Researcher: Which surface of the target does the binder cover?

Modeller: It lies across strands and loops of a putative NUDIX hydrolase from Rhodocyclales, on a surface mixing aromatic, basic and acidic side chains. All structures and outcomes here are model predictions, not laboratory measurements.

Researcher: The target sequence is: MTATQLSCGLLVINELGELLVGHSTGSRHWDLPKGLIEEAEDPANCALREAREEFGLMFGPEQLVDLGRHAYYRGKDLHLFTVRTSSAETRPDQCRCTSYFDHYATGKRVPEIDGFAWADDVQLDGWLAKNMRRLLLENGLLARARILAGIGQ

The starting binder is: MKKKKRESYDFEELLEQLDKMEDTPPPVRTLARRLLKVFMKADDDDDDDDDDGLNEEFYKLMRELRSKLPPDDPRMKIYLNYLERRWRRR

A model of the two together, with the target as the first chain:
């Protein structure tokens, strides 16, 4: 089956316009809380579930702004949402990933996300994978998300 | 400006680990190396392509590898599960 996969994710934005990102274990890249939609799951619930599992974030559906479904790479789309929070309320050192996989050499459980940070555009330009950088920065989705979250002028 | 300890790459370690799997048949190790090359190409930030066909190729290789995997090769099974979990996160 070659149907297009769908992942759902959450742009968590603070009062300074920074984006909350997590370091993908074993990778050089930082990413959003996101993951593949499950059978019979709607995109908003998928994004909230992934934020809970990968970042330990507890947002409600009423807090989300729908950013729509976007082509991500051939064979995969992203359905993204944004939520506004504050740097005092949402703290990277209190984020926690409870989604695990087995390490390739030892077989021990390791988290999918092993670090968390608020990132500005300069950091994001260096930290995001190319397709996410294109979508969020080059194509302007993050700037639109900031506006919809009520950030800046 | 702090450097974060989480900027490491693990592909070099993955290749080294694969080369050390003495009990894995060579044709299976060759397919696994091809799978890693697909992963590395998808991870290449200097490539402006939208990863044309890489997702389909990854899963095609993964299915072929799993069909050829000996039942008594738990190292390769753990290895492939790790790669698939990493890939799904993309």
């Amino acid at each position: 089956m070659t149907a297009t996969q769908l992942s759902c994710g959450l742009l968590v934005i603070n009062e300074l316009g920074e984006l909350l990102v997590g370091h993908s274990t074993g990778s050089r890249h930082w990413d959003l809380p996101k993951g593949l939609i499950e059978e019979a799951e709607d995109p908003a619930n998928c994004a909230l579930r992934e934020a809970r599992e990968e970042f330990g974030l507890m947002f409600g559906p009423e807090q989300l702004v729908d950013l729509g479904r976007h082509a991500y790479y051939r064979g995969k789309d992203l359905h993204l949402f944004t939520v506004r929070t504050s740097s005092a309320e949402t703290r990277p050192d209190q984020c926690r990933c409870t989604s695990y996989f087995d390490h390739y050499a030892t077989g021990k459980r390791v988290p999918e996300i092993d670090g968390f940070a608020w990132a500005d555009d300069v950091q994001l330009d260096g930290w995001l994978a190319k397709n996410m950088r294109r979508l969020l920065l080059e194509n302007g989705l993050l700037a639109r998300a900031r506006i919809l979250a009520g950030i800046g002028q | 400006m702090k450097k974060k300890k989480r900027e490491s790459y693990d592909f070099e370690e993955l290749l080294e680990q694969l080369d050390k799997m003495e009990d894995t048949p060579p044709p299976v190790r060759t397919l696994a190396r091809r799978l890693l090359k697909v992963f590395m190409k998808a991870d290449d930030d200097d490539d402006d392509d939208d990863d044309d066909g890489l997702n389909e190729e990854f899963y095609k290789l993964m299915r072929e590898l799993r069909s050829k995997l000996p039942p008594d090769d738990p190292r390769m099974k753990i290895y492939l599960n790790y790669l698939e979990r990493r890939w799904r996160r993309r």

The first round swaps aspartate 10 to leucine and glutamine 17 to glutamate, both in the binder's first helix. What happens?

Modeller: The pair is level with the baseline by the score, so the starting design stays. Glu17 rests against target Tyr104 and Ala105 as glutamine does, consistent with their similar shapes. Leu10 only grazes target Gly26, which aspartate lies against.

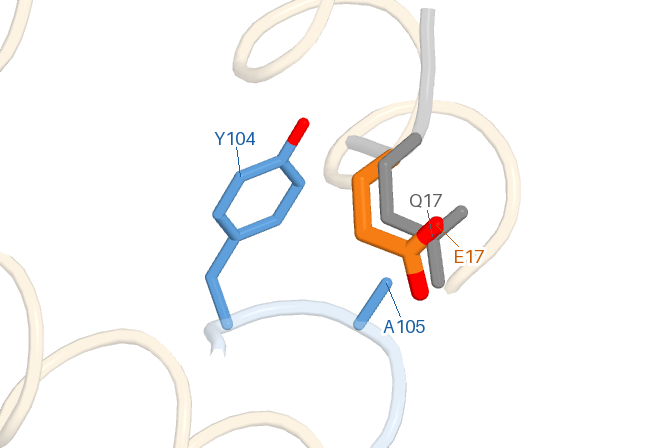
Glutamine 17 to glutamate beside target Tyr104 and Ala105, with the old side chain gray, the new one orange and target residues blue. Throughout, dashed lines are the polar contacts of just the one model drawn; the text counts only contacts that most of the models share.

Researcher: What about tyrosine 9 to glutamine in the first helix, with tyrosine 82 to leucine in the fourth?

Modeller: That is predicted to impair binding severely, and no reliable pose emerges. Binder Tyr9 has no steady target contact, whereas Tyr82 nestles against target Phe101, His103 and Tyr104. Leucine may fit that aromatic patch poorly, though the swaps aren't tested separately.

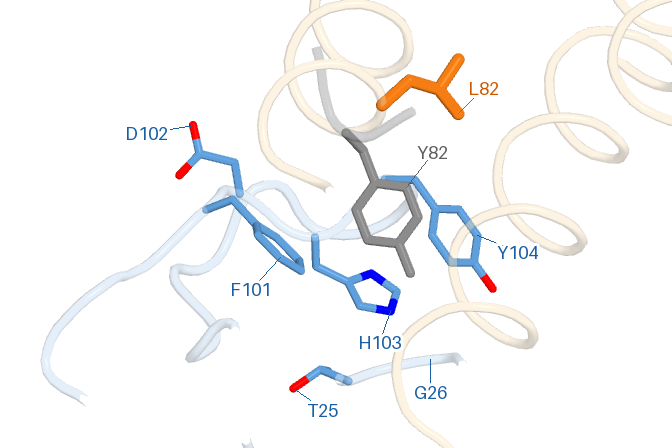
Tyrosine 82 to leucine near target Phe101, His103 and Tyr104, with the variant overlaid on the earlier pose.

Researcher: And glutamine 17 to methionine, with glutamate 56 to arginine in the third helix?

Modeller: The variant underperforms badly in silico. Met17 keeps target Tyr104 but loses Ala105, and position 56 makes no lasting contact either way. The binder's aspartate-rich loop loses salt bridges to target Arg74 and Lys130, perhaps unsettled by the nearby charge reversal.

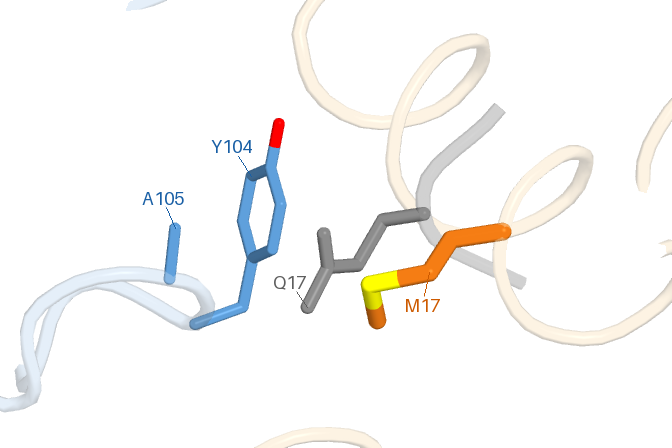
Glutamine 17 to methionine beside target Tyr104 and Ala105.

Researcher: Next come arginine 6 to lysine and serine 8 to aspartate, in the first helix.

Modeller: Predicted binding is essentially unchanged, and neither is adopted. Both seem peripheral: Lys6 just brushes target Arg28, while Asp8 loses serine's faint contact with target Ser27 and Arg28.

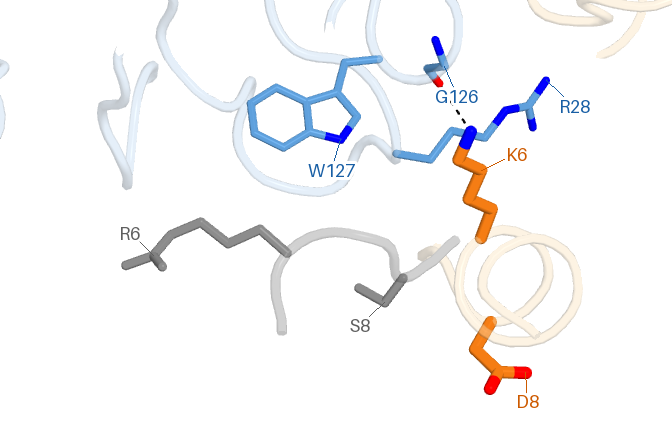
Serine 8 to aspartate and arginine 6 to lysine, with target Arg28, Gly126 and Trp127 and the old binder overlaid on the new pose.

Researcher: How about asparagine 55 to glutamate and tyrosine 59 to tryptophan in the third helix, plus isoleucine 78 to tyrosine in the fourth?

Modeller: Together they are computed to be unfavorable. Glu55 gives up asparagine's hydrogen bond to target Gln5 and its packing against Tyr73, and Trp59 drifts clear of Gln5. Tyr78 keeps target Tyr104 and adds Gly107, apparently without offsetting the losses.

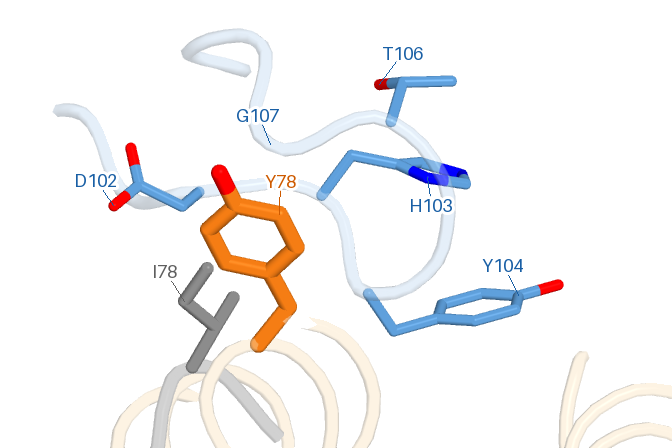
Isoleucine 78 to tyrosine near target His103, Tyr104 and Gly107.

Researcher: What of lysine 4 to asparagine in the first helix and aspartate 44 to tryptophan in the acidic loop?

Modeller: These are expected to reduce affinity. The shorter Asn4 no longer reaches target Trp30 and Trp127. Trp44 forfeits a backbone hydrogen bond to target Lys130, and neighboring binder Asp45 lets go of target Arg28 and His29. A bulky ring may disrupt this charge-matched loop.

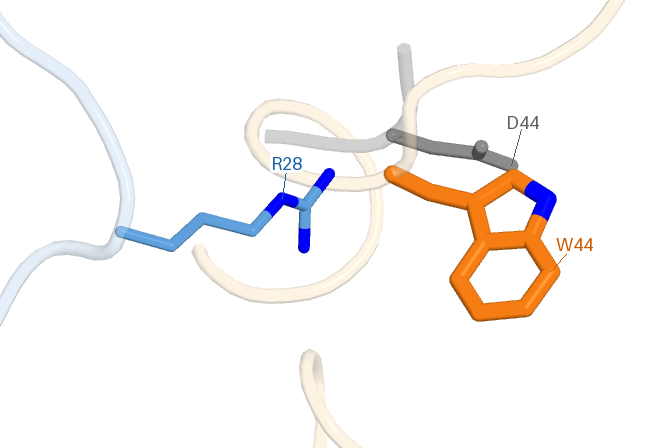
Aspartate 44 to tryptophan near target Arg28.

Researcher: Suppose we swap tyrosine 9 to lysine, along with aspartate 51 to glutamate and aspartate 52 to glutamine in that loop.

Modeller: The result is far inferior by the score. Lys9 stays off the target. Glu51 retains the salt bridge to target Lys130 but drops the hydrogen bond to Asn131, and neutral Gln52 touches target Arg74 without a salt bridge. The loop's length of side chain and charge may both matter here.

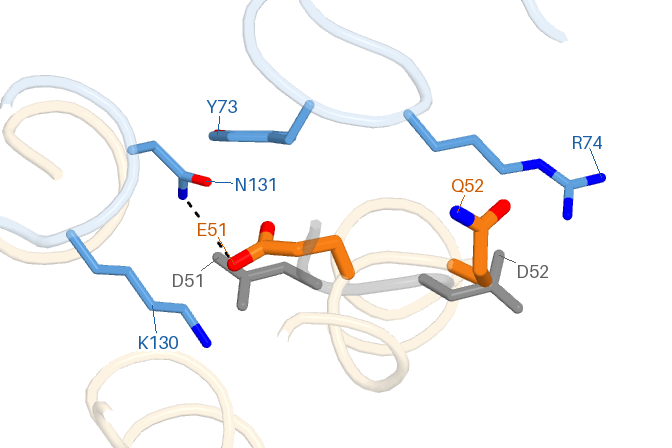
Aspartate 51 to glutamate and aspartate 52 to glutamine, with target Tyr73, Arg74, Lys130 and Asn131.

Researcher: And glutamine 17 to lysine, with aspartate 43 to threonine in the second helix?

Modeller: Binding is predicted to be impaired. Lys17 leaves target Tyr104 and Ala105. Threonine, being uncharged, cannot replace Asp43's salt bridge to target Arg28, and the hydrogen bond to His29 goes too. Either swap could be responsible.

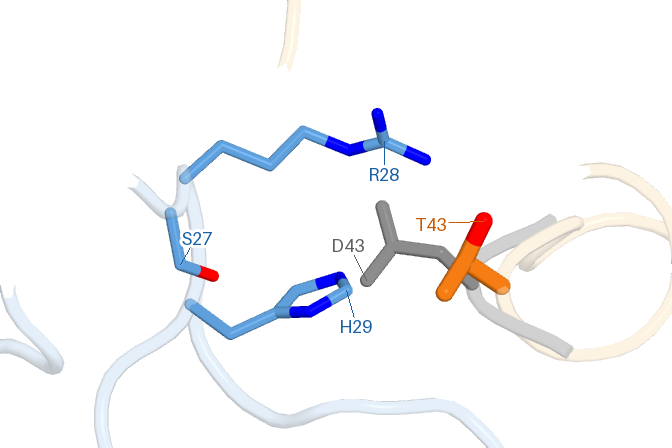
Aspartate 43 to threonine near target Ser27, Arg28 and His29.

Researcher: What about aspartate 10 to leucine again, with arginine 89 to lysine in the fourth helix?

Modeller: This combination is computed to be strongly unfavorable. Binder Arg89 forms salt bridges with target Asp31 and Glu54, and hydrogen bonds with Ser24 and the backbone of Leu32 and Lys34. In this pose lysine holds Glu54 and Lys34 but misses the others, which may explain the drop. Leu10 again makes only glancing contact.

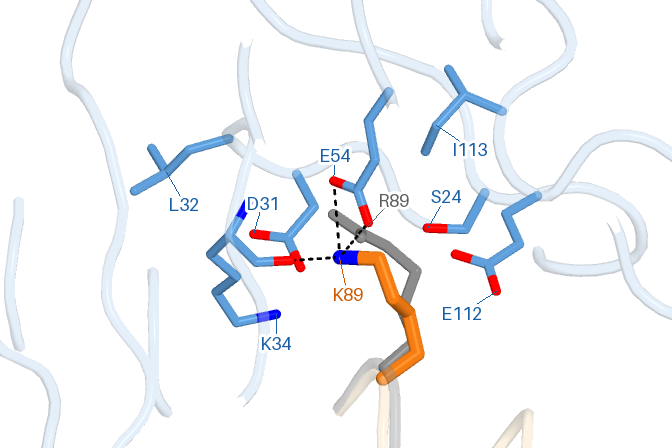
Arginine 89 to lysine among target Asp31, Leu32, Lys34 and Glu54.

Researcher: Now take glycine 53 to serine in the loop, isoleucine 78 to threonine and tyrosine 82 to lysine.

Modeller: That underperforms heavily in silico, with no trustworthy pose. In the baseline, Gly53 skims target Arg74, while Ile78 and Tyr82 both lean on target Tyr104. Both variants lacking Tyr82 fare badly, suggesting that its ring matters, although neither isolates it.

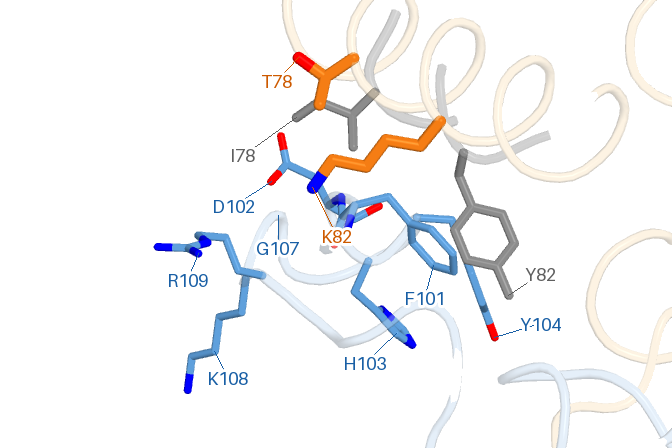
Tyrosine 82 to lysine and isoleucine 78 to threonine near target Phe101, His103 and Tyr104, with the variant overlaid on the earlier pose.

Researcher: How do leucine 14 to isoleucine in the first helix, glycine 53 to valine and arginine 89 to methionine fare?

Modeller: They are expected to reduce affinity sharply, and the binder's placement becomes uncertain. Methionine has no charge to offer target Asp31 and Glu54. Branched side chains could also disturb Leu14's fit against target Tyr104 or stiffen the loop at Gly53.

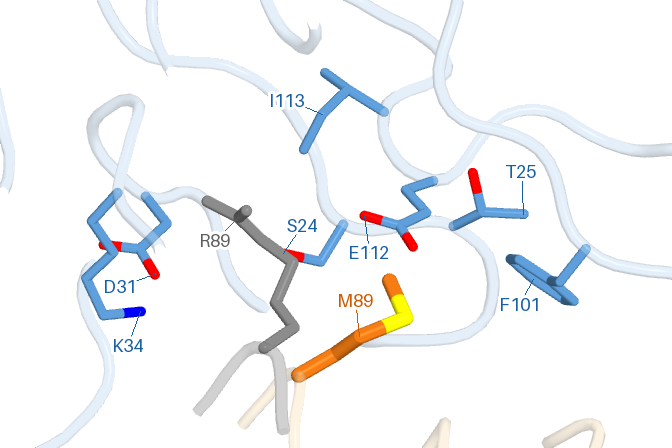
Arginine 89 to methionine near target Asp31, Lys34 and Glu112.

Researcher: And leucine 14 to phenylalanine, with aspartate 48 to glutamine in the loop?

Modeller: The design is inferior by the score. Phe14 still meets target Tyr104, Gln48 loses a marginal contact with target Arg134, and binder Asp10 slips off target Gly26. These small shifts don't clearly explain the result.

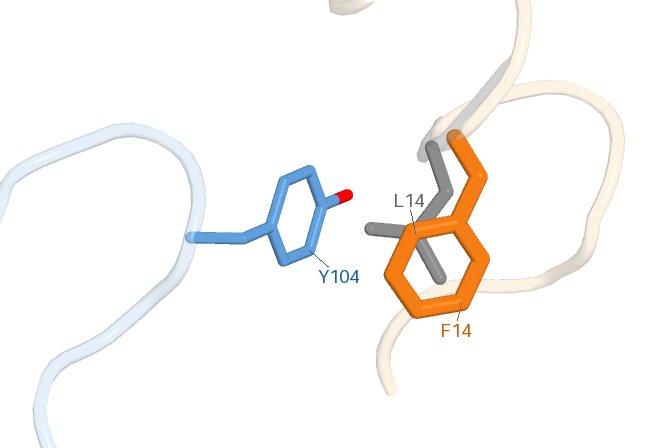
Leucine 14 to phenylalanine beside target Tyr104.

Researcher: What about glutamate 7 to arginine in the first helix, with arginine 89 to histidine?

Modeller: The swaps are predicted to impair binding. Position 7 stays at the fringe, near target Arg28. His89 hydrogen-bonds to target Glu54 but forms no salt bridge and loses Asp31, plausibly because it is shorter and mostly neutral.

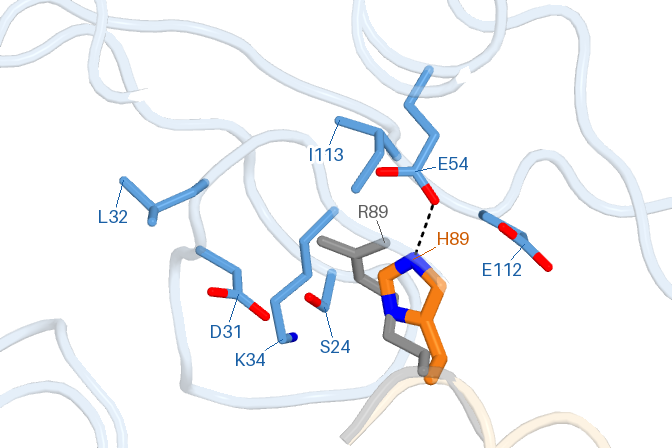
Arginine 89 to histidine among target Asp31, Lys34 and Glu54.

Researcher: Next is tyrosine 9 to lysine again, with glutamine 17 to histidine.

Modeller: This pair outperforms the baseline in silico and replaces it. Lys9 remains off the target, and His17 preserves glutamine's contacts with target Tyr104 and Ala105. Elsewhere, binder Arg86 settles against target Phe101 and Arg89 gains a salt bridge to target Glu112. Those gains also appear in variants that fare no better, so the cause is unclear.

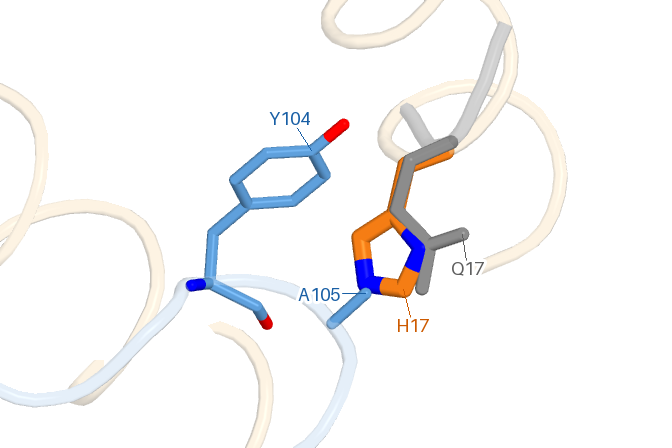
Glutamine 17 to histidine beside target Tyr104 and Ala105.

Researcher: On that baseline, what of leucine 14 to methionine, isoleucine 78 to arginine and arginine 89 to lysine?

Modeller: They are expected to enhance affinity, and all are kept. Met14 maintains the contact with target Tyr104. Where isoleucine meets only Tyr104, Arg78 also lies along target Asp102, His103 and Gly107, and hydrogen-bonds to the backbone of His103, Tyr104 and Ala105. Its reach and hydrogen-bond donors probably suit that stretch, though no variant isolates it. Lys89 lacks arginine's bridge to target Glu112, but this time holds Asp31 and Leu32 as well as Glu54, so lysine's fit seems to depend on context.

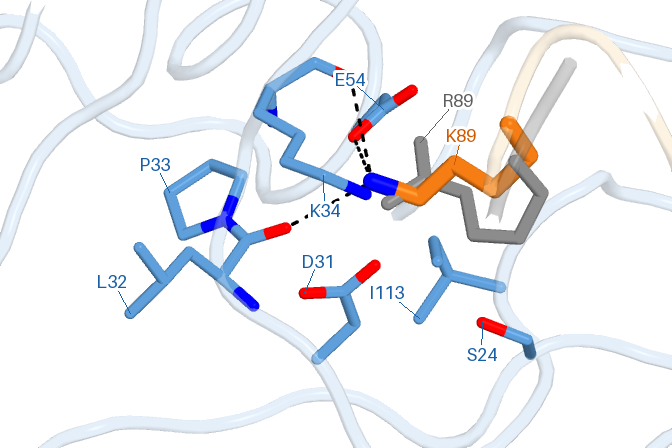
Arginine 89 to lysine among target Asp31, Leu32, Lys34 and Glu54.

Researcher: Which design is best overall?

Modeller: That one, which is superior to the start by the score and has a confidently predicted interface. It carries Lys9, Met14, His17, Arg78 and Lys89.

Its sequence is: MKKKKRESKDFEEMLEHLDKMEDTPPPVRTLARRLLKVFMKADDDDDDDDDDGLNEEFYKLMRELRSKLPPDDPRMKRYLNYLERRWRKR

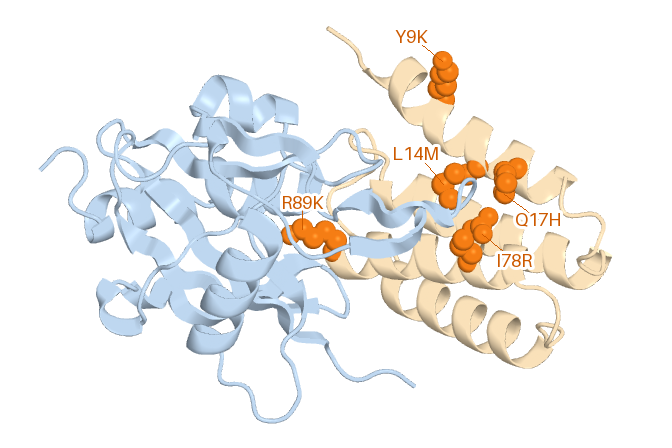
The whole final complex, with the target pale blue, the binder pale orange and side chains differing from the start as orange spheres.

Researcher: So what does this target want from a binder?

Modeller: The predictions favor covering target Phe101, His103 and Tyr104 with an aromatic ring at binder position 82, flanked by Met14, His17 and an arginine at 78 that reaches the target's backbone. They favor a long, positive side chain at binder position 89, engaging both Asp31 and Glu54 of the target.

They also favor keeping the binder's aspartates from 43 to 52 opposite target Arg28, His29, Arg74 and Lys130, and Asn55 against target Gln5 and Tyr73. Binder Arg85, Arg86, Arg88 and Arg90 contribute contacts but are never varied.

The changes to avoid, by these predictions, are removing Tyr82, putting a neutral residue at 89, replacing Gly53, and adding bulk to or stripping charge from the acidic stretch. Every round combines swaps, so each of these preferences remains an inference.